Side-chain swaps in a minibinder against a cupin domain protein

The target is a cupin domain protein from Planctomycetes bacterium Poly30.

Target sequence: MSHFVPESISLSAKLDLVQSLWTPHRIARFDGHQMLLARLRGDFVWHQHDGHDEVFLPLSGSLIVEFEGAEGDTVTEVRVGPGEVLVVPAGTRHRPRTADGSEVTVMLIDPLDVQHTGGVRDELTVDEFPEI

Starting binder sequence: DEAMEEILLEAYEIAESLLADPEGLSQSDVDTLEGTLYMLRVQLARSSPEWKEMFRNADPSGSMSPEDAEAALKKAAEIAERARSQ

Structure prediction before any mutation:
Amino acid sequence: MSHFVPESISLSAKLDLVQSLWTPHRIARFDGHQMLLARLRGDFVWHQHDGHDEVFLPLSGSLIVEFEGAEGDTVTEVRVGPGEVLVVPAGTRHRPRTADGSEVTVMLIDPLDVQHTGGVRDELTVDEFPEI
Amino acid sequence: DEAMEEILLEAYEIAESLLADPEGLSQSDVDTLEGTLYMLRVQLARSSPEWKEMFRNADPSGSMSPEDAEAALKKAAEIAERARSQ
Repeated sequence: MSHFVPESISLSAKLDLVQSLWTPHRIARFDGHQMLLARLRGDFVWHQHDGHDEVFLPLSGSLIVEFEGAEGDTVTEVRVGPGEVLVVPAGTRHRPRTADGSEVTVMLIDPLDVQHTGGVRDELTVDEFPEI
Repeated sequence: DEAMEEILLEAYEIAESLLADPEGLSQSDVDTLEGTLYMLRVQLARSSPEWKEMFRNADPSGSMSPEDAEAALKKAAEIAERARSQ
């Protein structure tokens, strides 16, 4: 039909469309993965992602990610800010948060539904993030 | 299981109720409840078809242990107690 030329994606323009906190919005798909943008402020819950790693790539602000410490009941913090990247391995319990009312904007990179990577759509695919 | 779902539902109801009338909450508590509510929706959507239909924009890969769910419930209850004490 028509000639395709990819267009660049303005992260700042897409972030203007992200109005809720903690709700990632998909801006792109590539090779069975998705690029998500989110606004974070405050403390999240402890959780993990089974079956895949997750990339945290802050665009503004300093993200704090808590991990279980070497001794029981202790917590180790990892700070990541613009110009840095943190990869949280599959199955690793963690809790993202921000300092004292600050807002962090972040890109997340995750696989699409692990059940059908490679672009084939499955009607049983779980709900998708909002697209913008 | 049923015990996990009960913990999630209780935390969800507290968090949603607080956010429906947030005037007594600090901004920090509102922000925390938003993140808590997001992940509770994710977990509830995985627990039953009726919740899955309700929460179509949930991250399907995220999971909480029962301990994590109890911690979320405790946090929501603490925020509710603070709001009541004002």

All structures and outcomes here are computed predictions, and none has been tested by experiment.

Once T32H is in the binder's sequence, predicted affinity is about the same. T32, on helix 2, hydrogen-bonds to the backbone of target D43, and histidine makes that bond too, so either polar side chain seems to serve. The starting design remains the best so far.

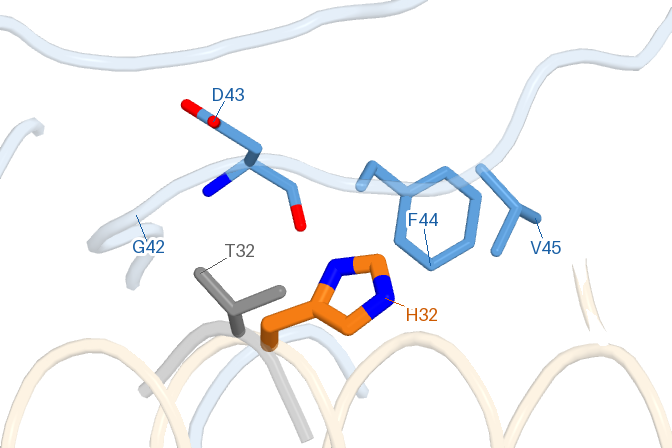
T32H beside target G42, D43, F44 and V45, with the old side chain gray, the new one orange and the target's residues blue. Only one of the repeated predictions is pictured each time, with dashes for its possible hydrogen bonds; the text counts only contacts that most of the models share.

M39R seems to hurt predicted binding badly. M39, further along helix 2, lies against target F44, V45 and H47, whereas the arginine mutant cannot be placed on the target with confidence. A largely nonpolar patch is probably a costly place to bury a charge, and methionine stays.

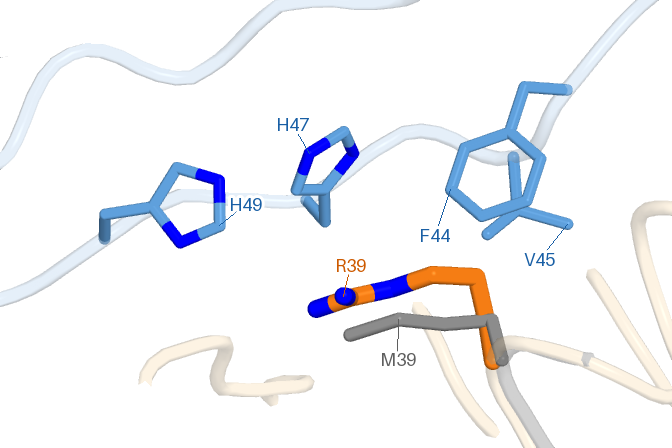
M39R with target F44, V45, H47 and H49.

Swapped into the best design so far, G62Q leaves predicted binding essentially unaltered. This glycine, in the binder's loop between helices 3 and 4, only grazes target Q48 and H49. Glutamine rests against target H47 and H49, and binder R46 gains a salt bridge to target D50, but binder P60 trades target V126 for E128. The added contacts bring no net benefit, so the swap is dropped.

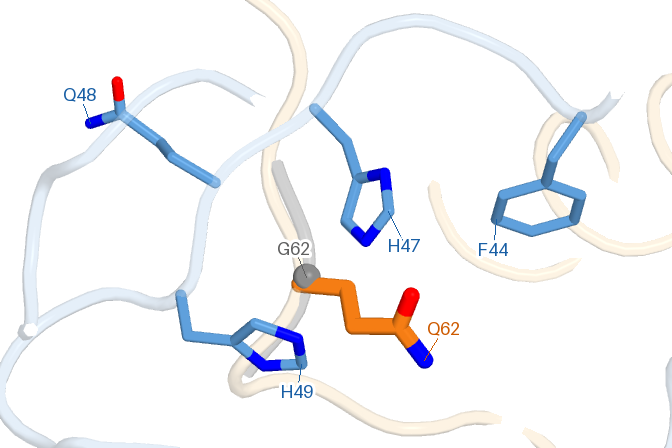
G62Q with target F44, H47, Q48 and H49.

For M39Y+F55K+A58N, the predicted direction is downward. Tyrosine keeps the methionine's partners, K55 on helix 3 has no stable contact, and N58 in the loop reaches target P111 and the backbone of L112. The binder shifts, gaining backbone hydrogen bonds from its loop while Y38 leaves target F44, D59 leaves F129 and P60 leaves V126. The new seating may be poorer, but no single swap can be blamed, and none is kept.

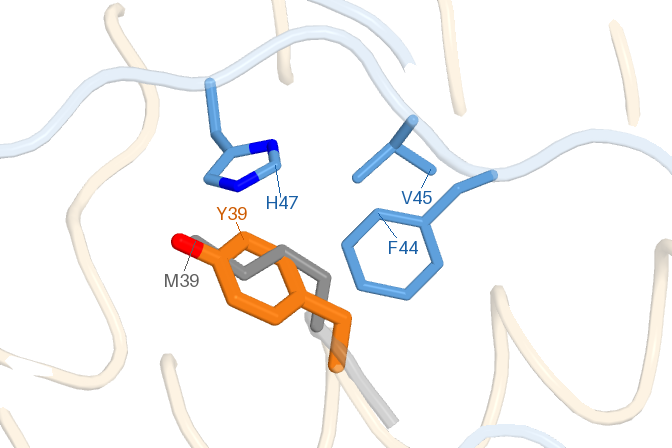
M39Y with target F44, V45 and H47.

With Q27E+E34P+M64F in the sequence, predicted affinity is far lower, and no reliable binding mode emerges. Q27 and E34, on helix 2, only skim the target, while M64 in the loop sits on target V45. Proline could disrupt the helix, or the rigid phenylalanine could fit badly against the valine; this discarded mutant cannot separate the possibilities.

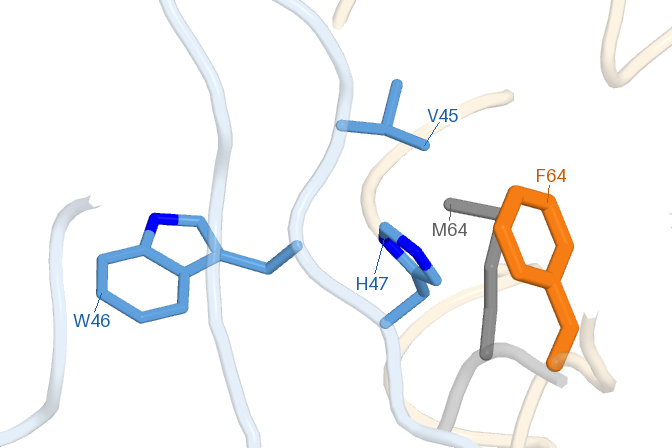
M64F with target V45, W46 and H47.

Y38T+F55L+D68G appears very damaging to modelled binding, again leaving the binder's placement uncertain. Y38 on helix 2 had covered target W22, T23, P24 and F44, and D68 on helix 4 had leaned on target W46 and formed a salt bridge with R93. F55 had hardly any contact. Losing the ring and the carboxylate together plausibly removes too much support, so the start still stands.

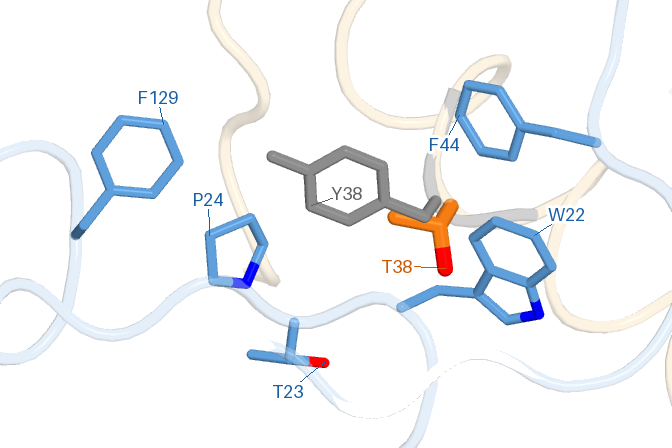
Y38T with target W22, T23, P24, F44 and F129.

Introduced into the best design so far, R56K makes little difference to predicted binding. The loop arginine forms a salt bridge with target D127, whereas lysine merely brushes E128. That bridge evidently contributes little, perhaps because it is exposed to water. Arginine is retained.

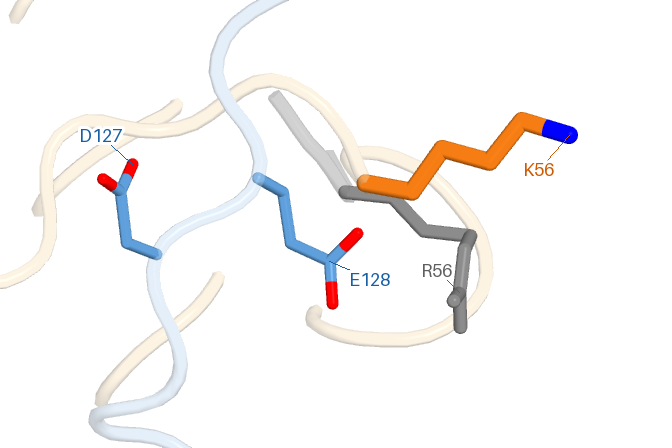
R56K with target D127 and E128.

With M64V, the computed direction for binding is steeply downward. The methionine's contact with target V45 gives way to a complex that the model cannot settle. Valine is hydrophobic too, but short and branched. Since the mutant carrying phenylalanine here also lost its placement, the site may need methionine's reach and flexibility, and M64 stays.

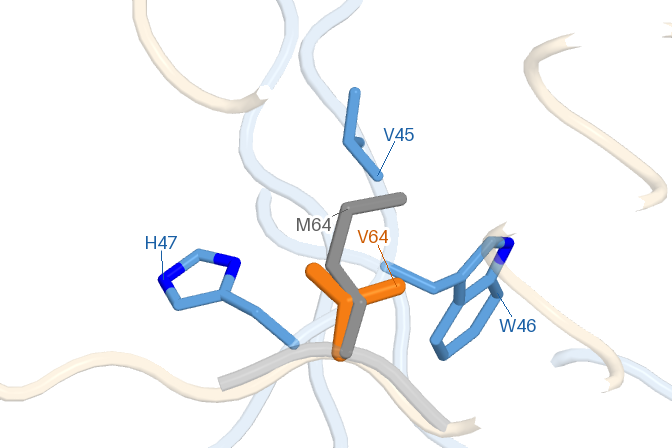
M64V with target V45, W46 and H47.

Once S28H is in place, predicted affinity is higher. Serine, near the start of helix 2, makes no lasting contact. Histidine lies against target G42 and hydrogen-bonds to D43, while binder P60 moves from target V126 to D113. The larger polar ring seems to span a gap that serine cannot, and this mutant becomes the best design so far.

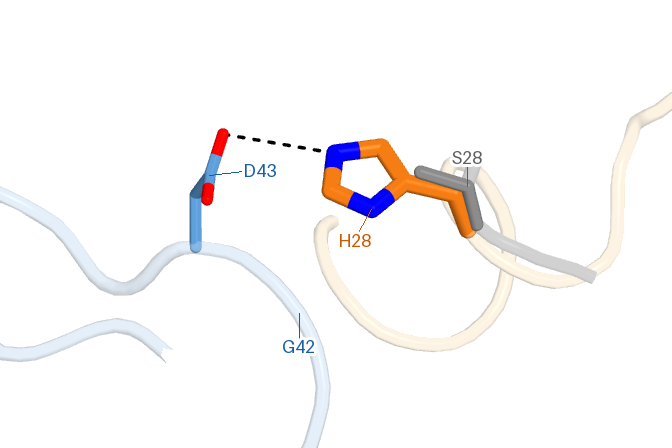
S28H with target G42 and D43.

A58P seems to help predicted binding. Alanine and proline both make only glancing contact with the target loop around D127. Elsewhere, binder K52 settles onto target L124, while P60 loses target D113 and S63 loses a hydrogen bond to the backbone of target Q48. These contacts do not clearly explain the gain, though proline may stiffen the binder's loop in a useful shape. It is carried forward with H28.

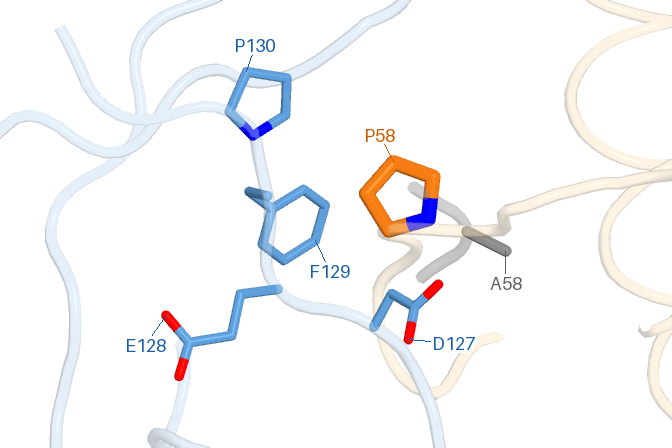
A58P with target D127, E128, F129 and P130.

Swapped into the best design so far, S47N does not appreciably alter expected binding. Serine, at the end of helix 2, just reaches target L124, and asparagine has no consistent partner. Binder K52 also loses its packing on L124, which suggests that this contact is dispensable. The swap is left out.

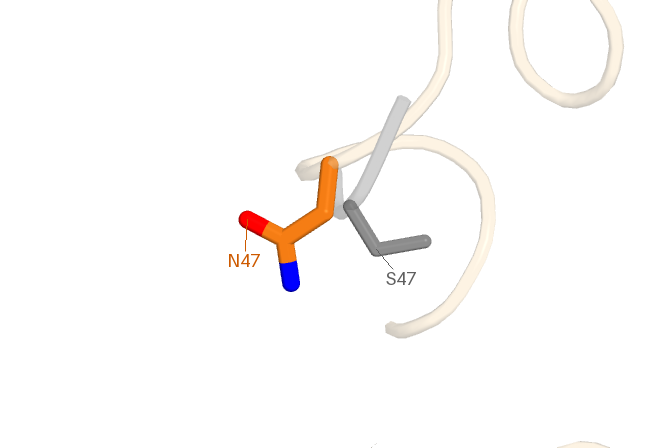
S47N, with no target residue close enough to be drawn.

For R46Y+K52S+D68S, predicted binding heads sharply down. Tyrosine rests on target H116 as arginine did. On helix 3, S52 gives up the lysine's contact with target L124 and its hydrogen bond to the backbone of T125. S68 still contacts target W46, adding a backbone hydrogen bond there, but replaces the salt bridge to R93 with a neutral hydrogen bond. That lost charge pair is one candidate, although all these swaps also remove charges and none is isolated. They are set aside.

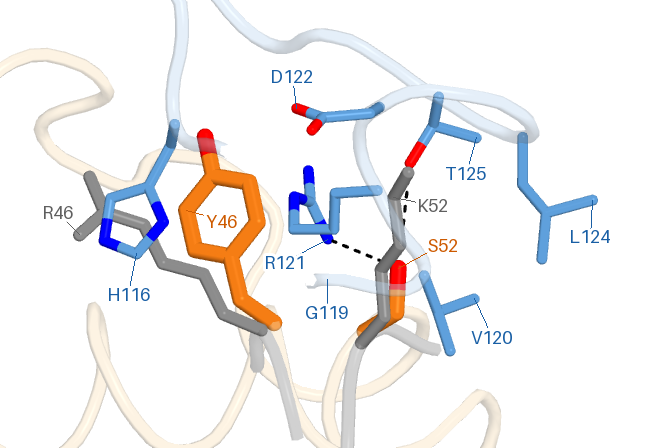
R46Y and K52S with target H116, G119, V120, R121, D122, L124 and T125.

Once D59G+P60G+S63K is in the sequence, computed affinity is higher. K63 keeps the backbone-to-backbone hydrogen bond with target Q48 and turns the serine's hydrogen bond to target D50 into a salt bridge. The glycines only skirt the target, and P60's packing on target F129 is gone. A lysine facing D50, one acid fewer near target D127 and E128, and a more pliable loop could each help. The credit belongs to the set, which joins the best design so far.

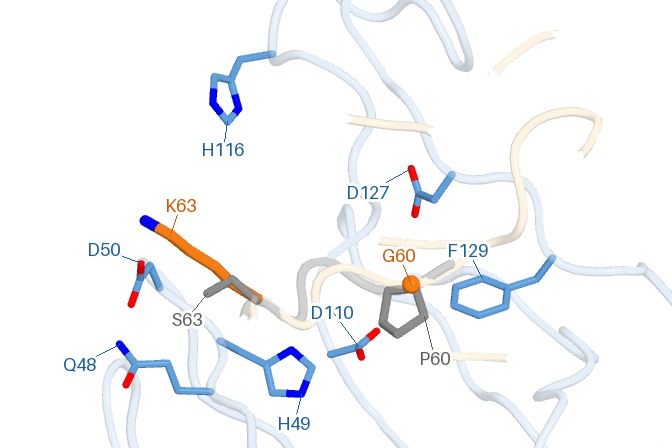
S63K and P60G with target Q48, H49, D50, D110, H116, D127 and F129.

D31L+S61T+A72W looks severely harmful to predicted binding, with no trustworthy placement of the binder. D31 on helix 2 had contacted target L21, made a backbone hydrogen bond with W22 and formed a salt bridge with R41. S61 had hydrogen-bonded to target H49 and H52. Leucine cannot pair with R41, threonine may crowd the histidines, and tryptophan may not fit where A72, on helix 4, approaches target V45. Any of these could be responsible, and none is kept.

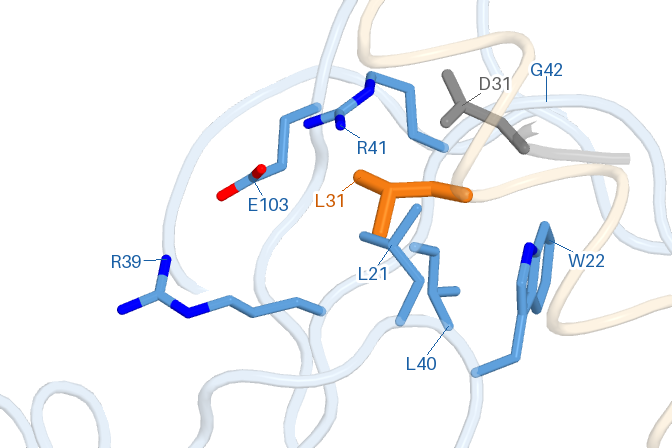
D31L laid onto the earlier design's pose, with target L21, W22, R39, L40, R41, G42 and E103.

Placed in the best design so far, Y38P greatly impairs modelled binding. The tyrosine ring covers target T23, P24 and F44, whereas proline scarcely reaches W22. Contacts also fail along helix 2, where H28 loses target G42, D31 loses L21 and T32 loses its bond to D43. Proline probably both empties the ring's site and distorts the helix, so tyrosine stays.

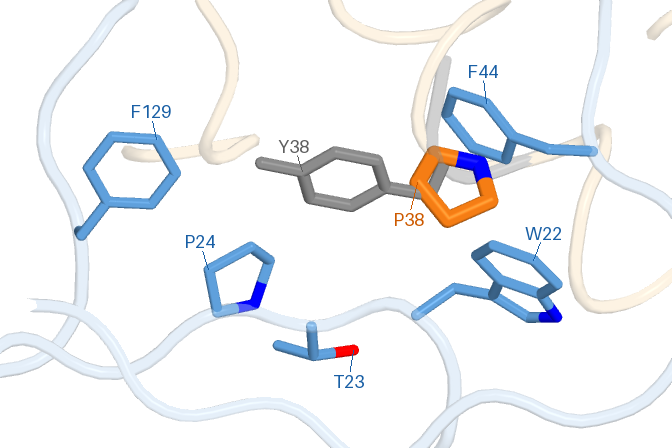
Y38P with target W22, T23, P24, F44 and F129.

With G59W, the direction of predicted binding is downward. Tryptophan lies against target E128 and F129, which glycine only brushes, so the extra contact does not account for the result. The loop may prefer a small or flexible residue here, and glycine is retained.

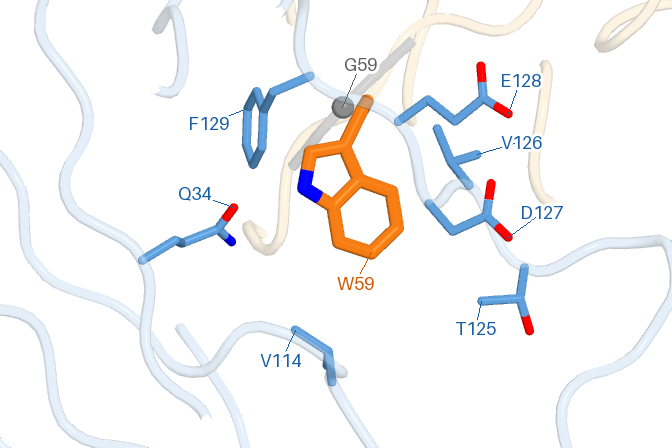
G59W with target Q34, V114, T125, V126, D127, E128 and F129.

Once H28A+R56G+P58V is in the sequence, expected affinity is lower. Alanine loses the histidine's hold on target G42 and D43, and binder T32 lets go of D43 too. G56 remains marginal, while V58 gains a backbone-to-backbone hydrogen bond with target E128. The decline is consistent with removing H28 and P58, each an earlier gain, though their shares are unknown. The mutant is dropped.

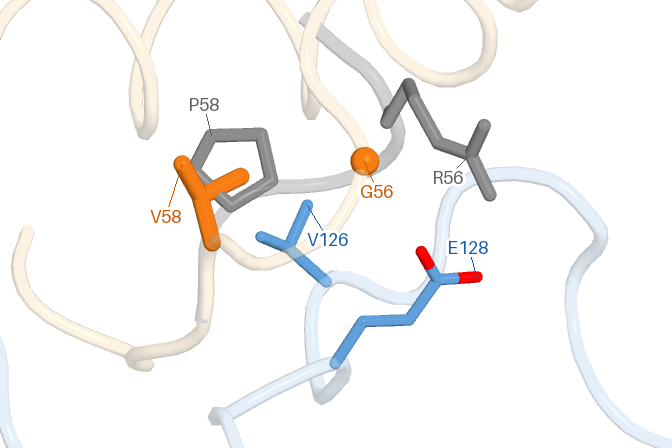
P58V and R56G with target V126 and E128.

G62P seems to hurt predicted binding a great deal. Proline packs against target H47 and H49, where glycine makes only light contact. Glutamine touched the same pair without penalty in an earlier background, so the likelier problem is the backbone. Proline restricts its angles and removes its amide hydrogen, right between the binder's contact residues S61 and K63. Glycine stays.

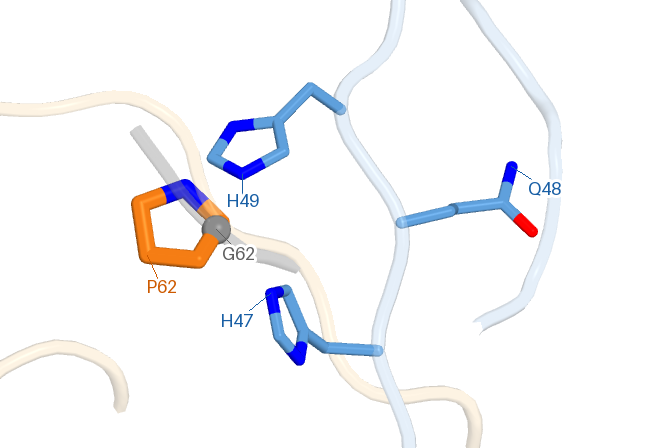
G62P with target H47, Q48 and H49.

The best design overall carries S28H+A58P+D59G+P60G+S63K. It is predicted to bind far better than the start, and its interface is modelled with confidence.

Final binder sequence: DEAMEEILLEAYEIAESLLADPEGLSQHDVDTLEGTLYMLRVQLARSSPEWKEMFRNPGGSGKMSPEDAEAALKKAAEIAERARSQ

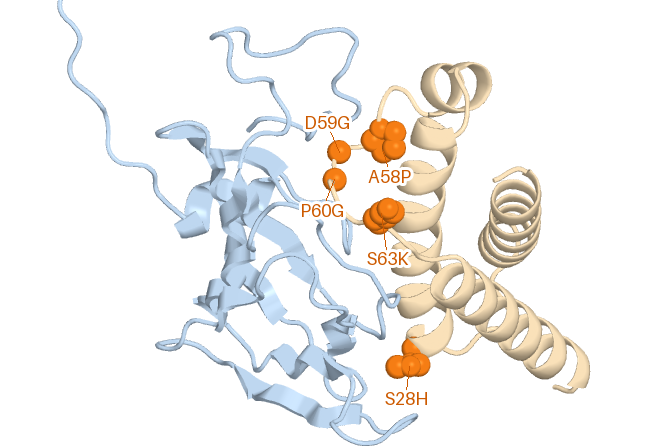
The final complex, with the target pale blue, the binder pale orange and the side chains that differ from the start as orange spheres.

The predictions favor a binder that covers the target loop around F44 and V45 with well-fitted, largely nonpolar side chains. Helix 2 supplies an aromatic Y38 against target T23, P24 and F44, together with T36 and M39 against V45, and the binder's loop adds a long, flexible M64. Around this core they favor polar partners, namely histidine at binder position 28 and threonine or histidine at 32 for target D43, and a small hydroxyl at 61 for target H49 and H52. The preferred design also matches charges, pairing binder D31 with target R41, D68 with R93, K63 with D50 and K75 with D43, though none of these pairs is tested alone.

In the binder's loop, the predictions favor proline at 58 and, as a set with K63, glycines at 59 and 60, which suggests that shape matters more there than added contact. Positions 47 and 56 tolerate modest changes. The swaps to avoid are arginine at 39, valine at 64, tryptophan at 59, and proline at 38 or 62.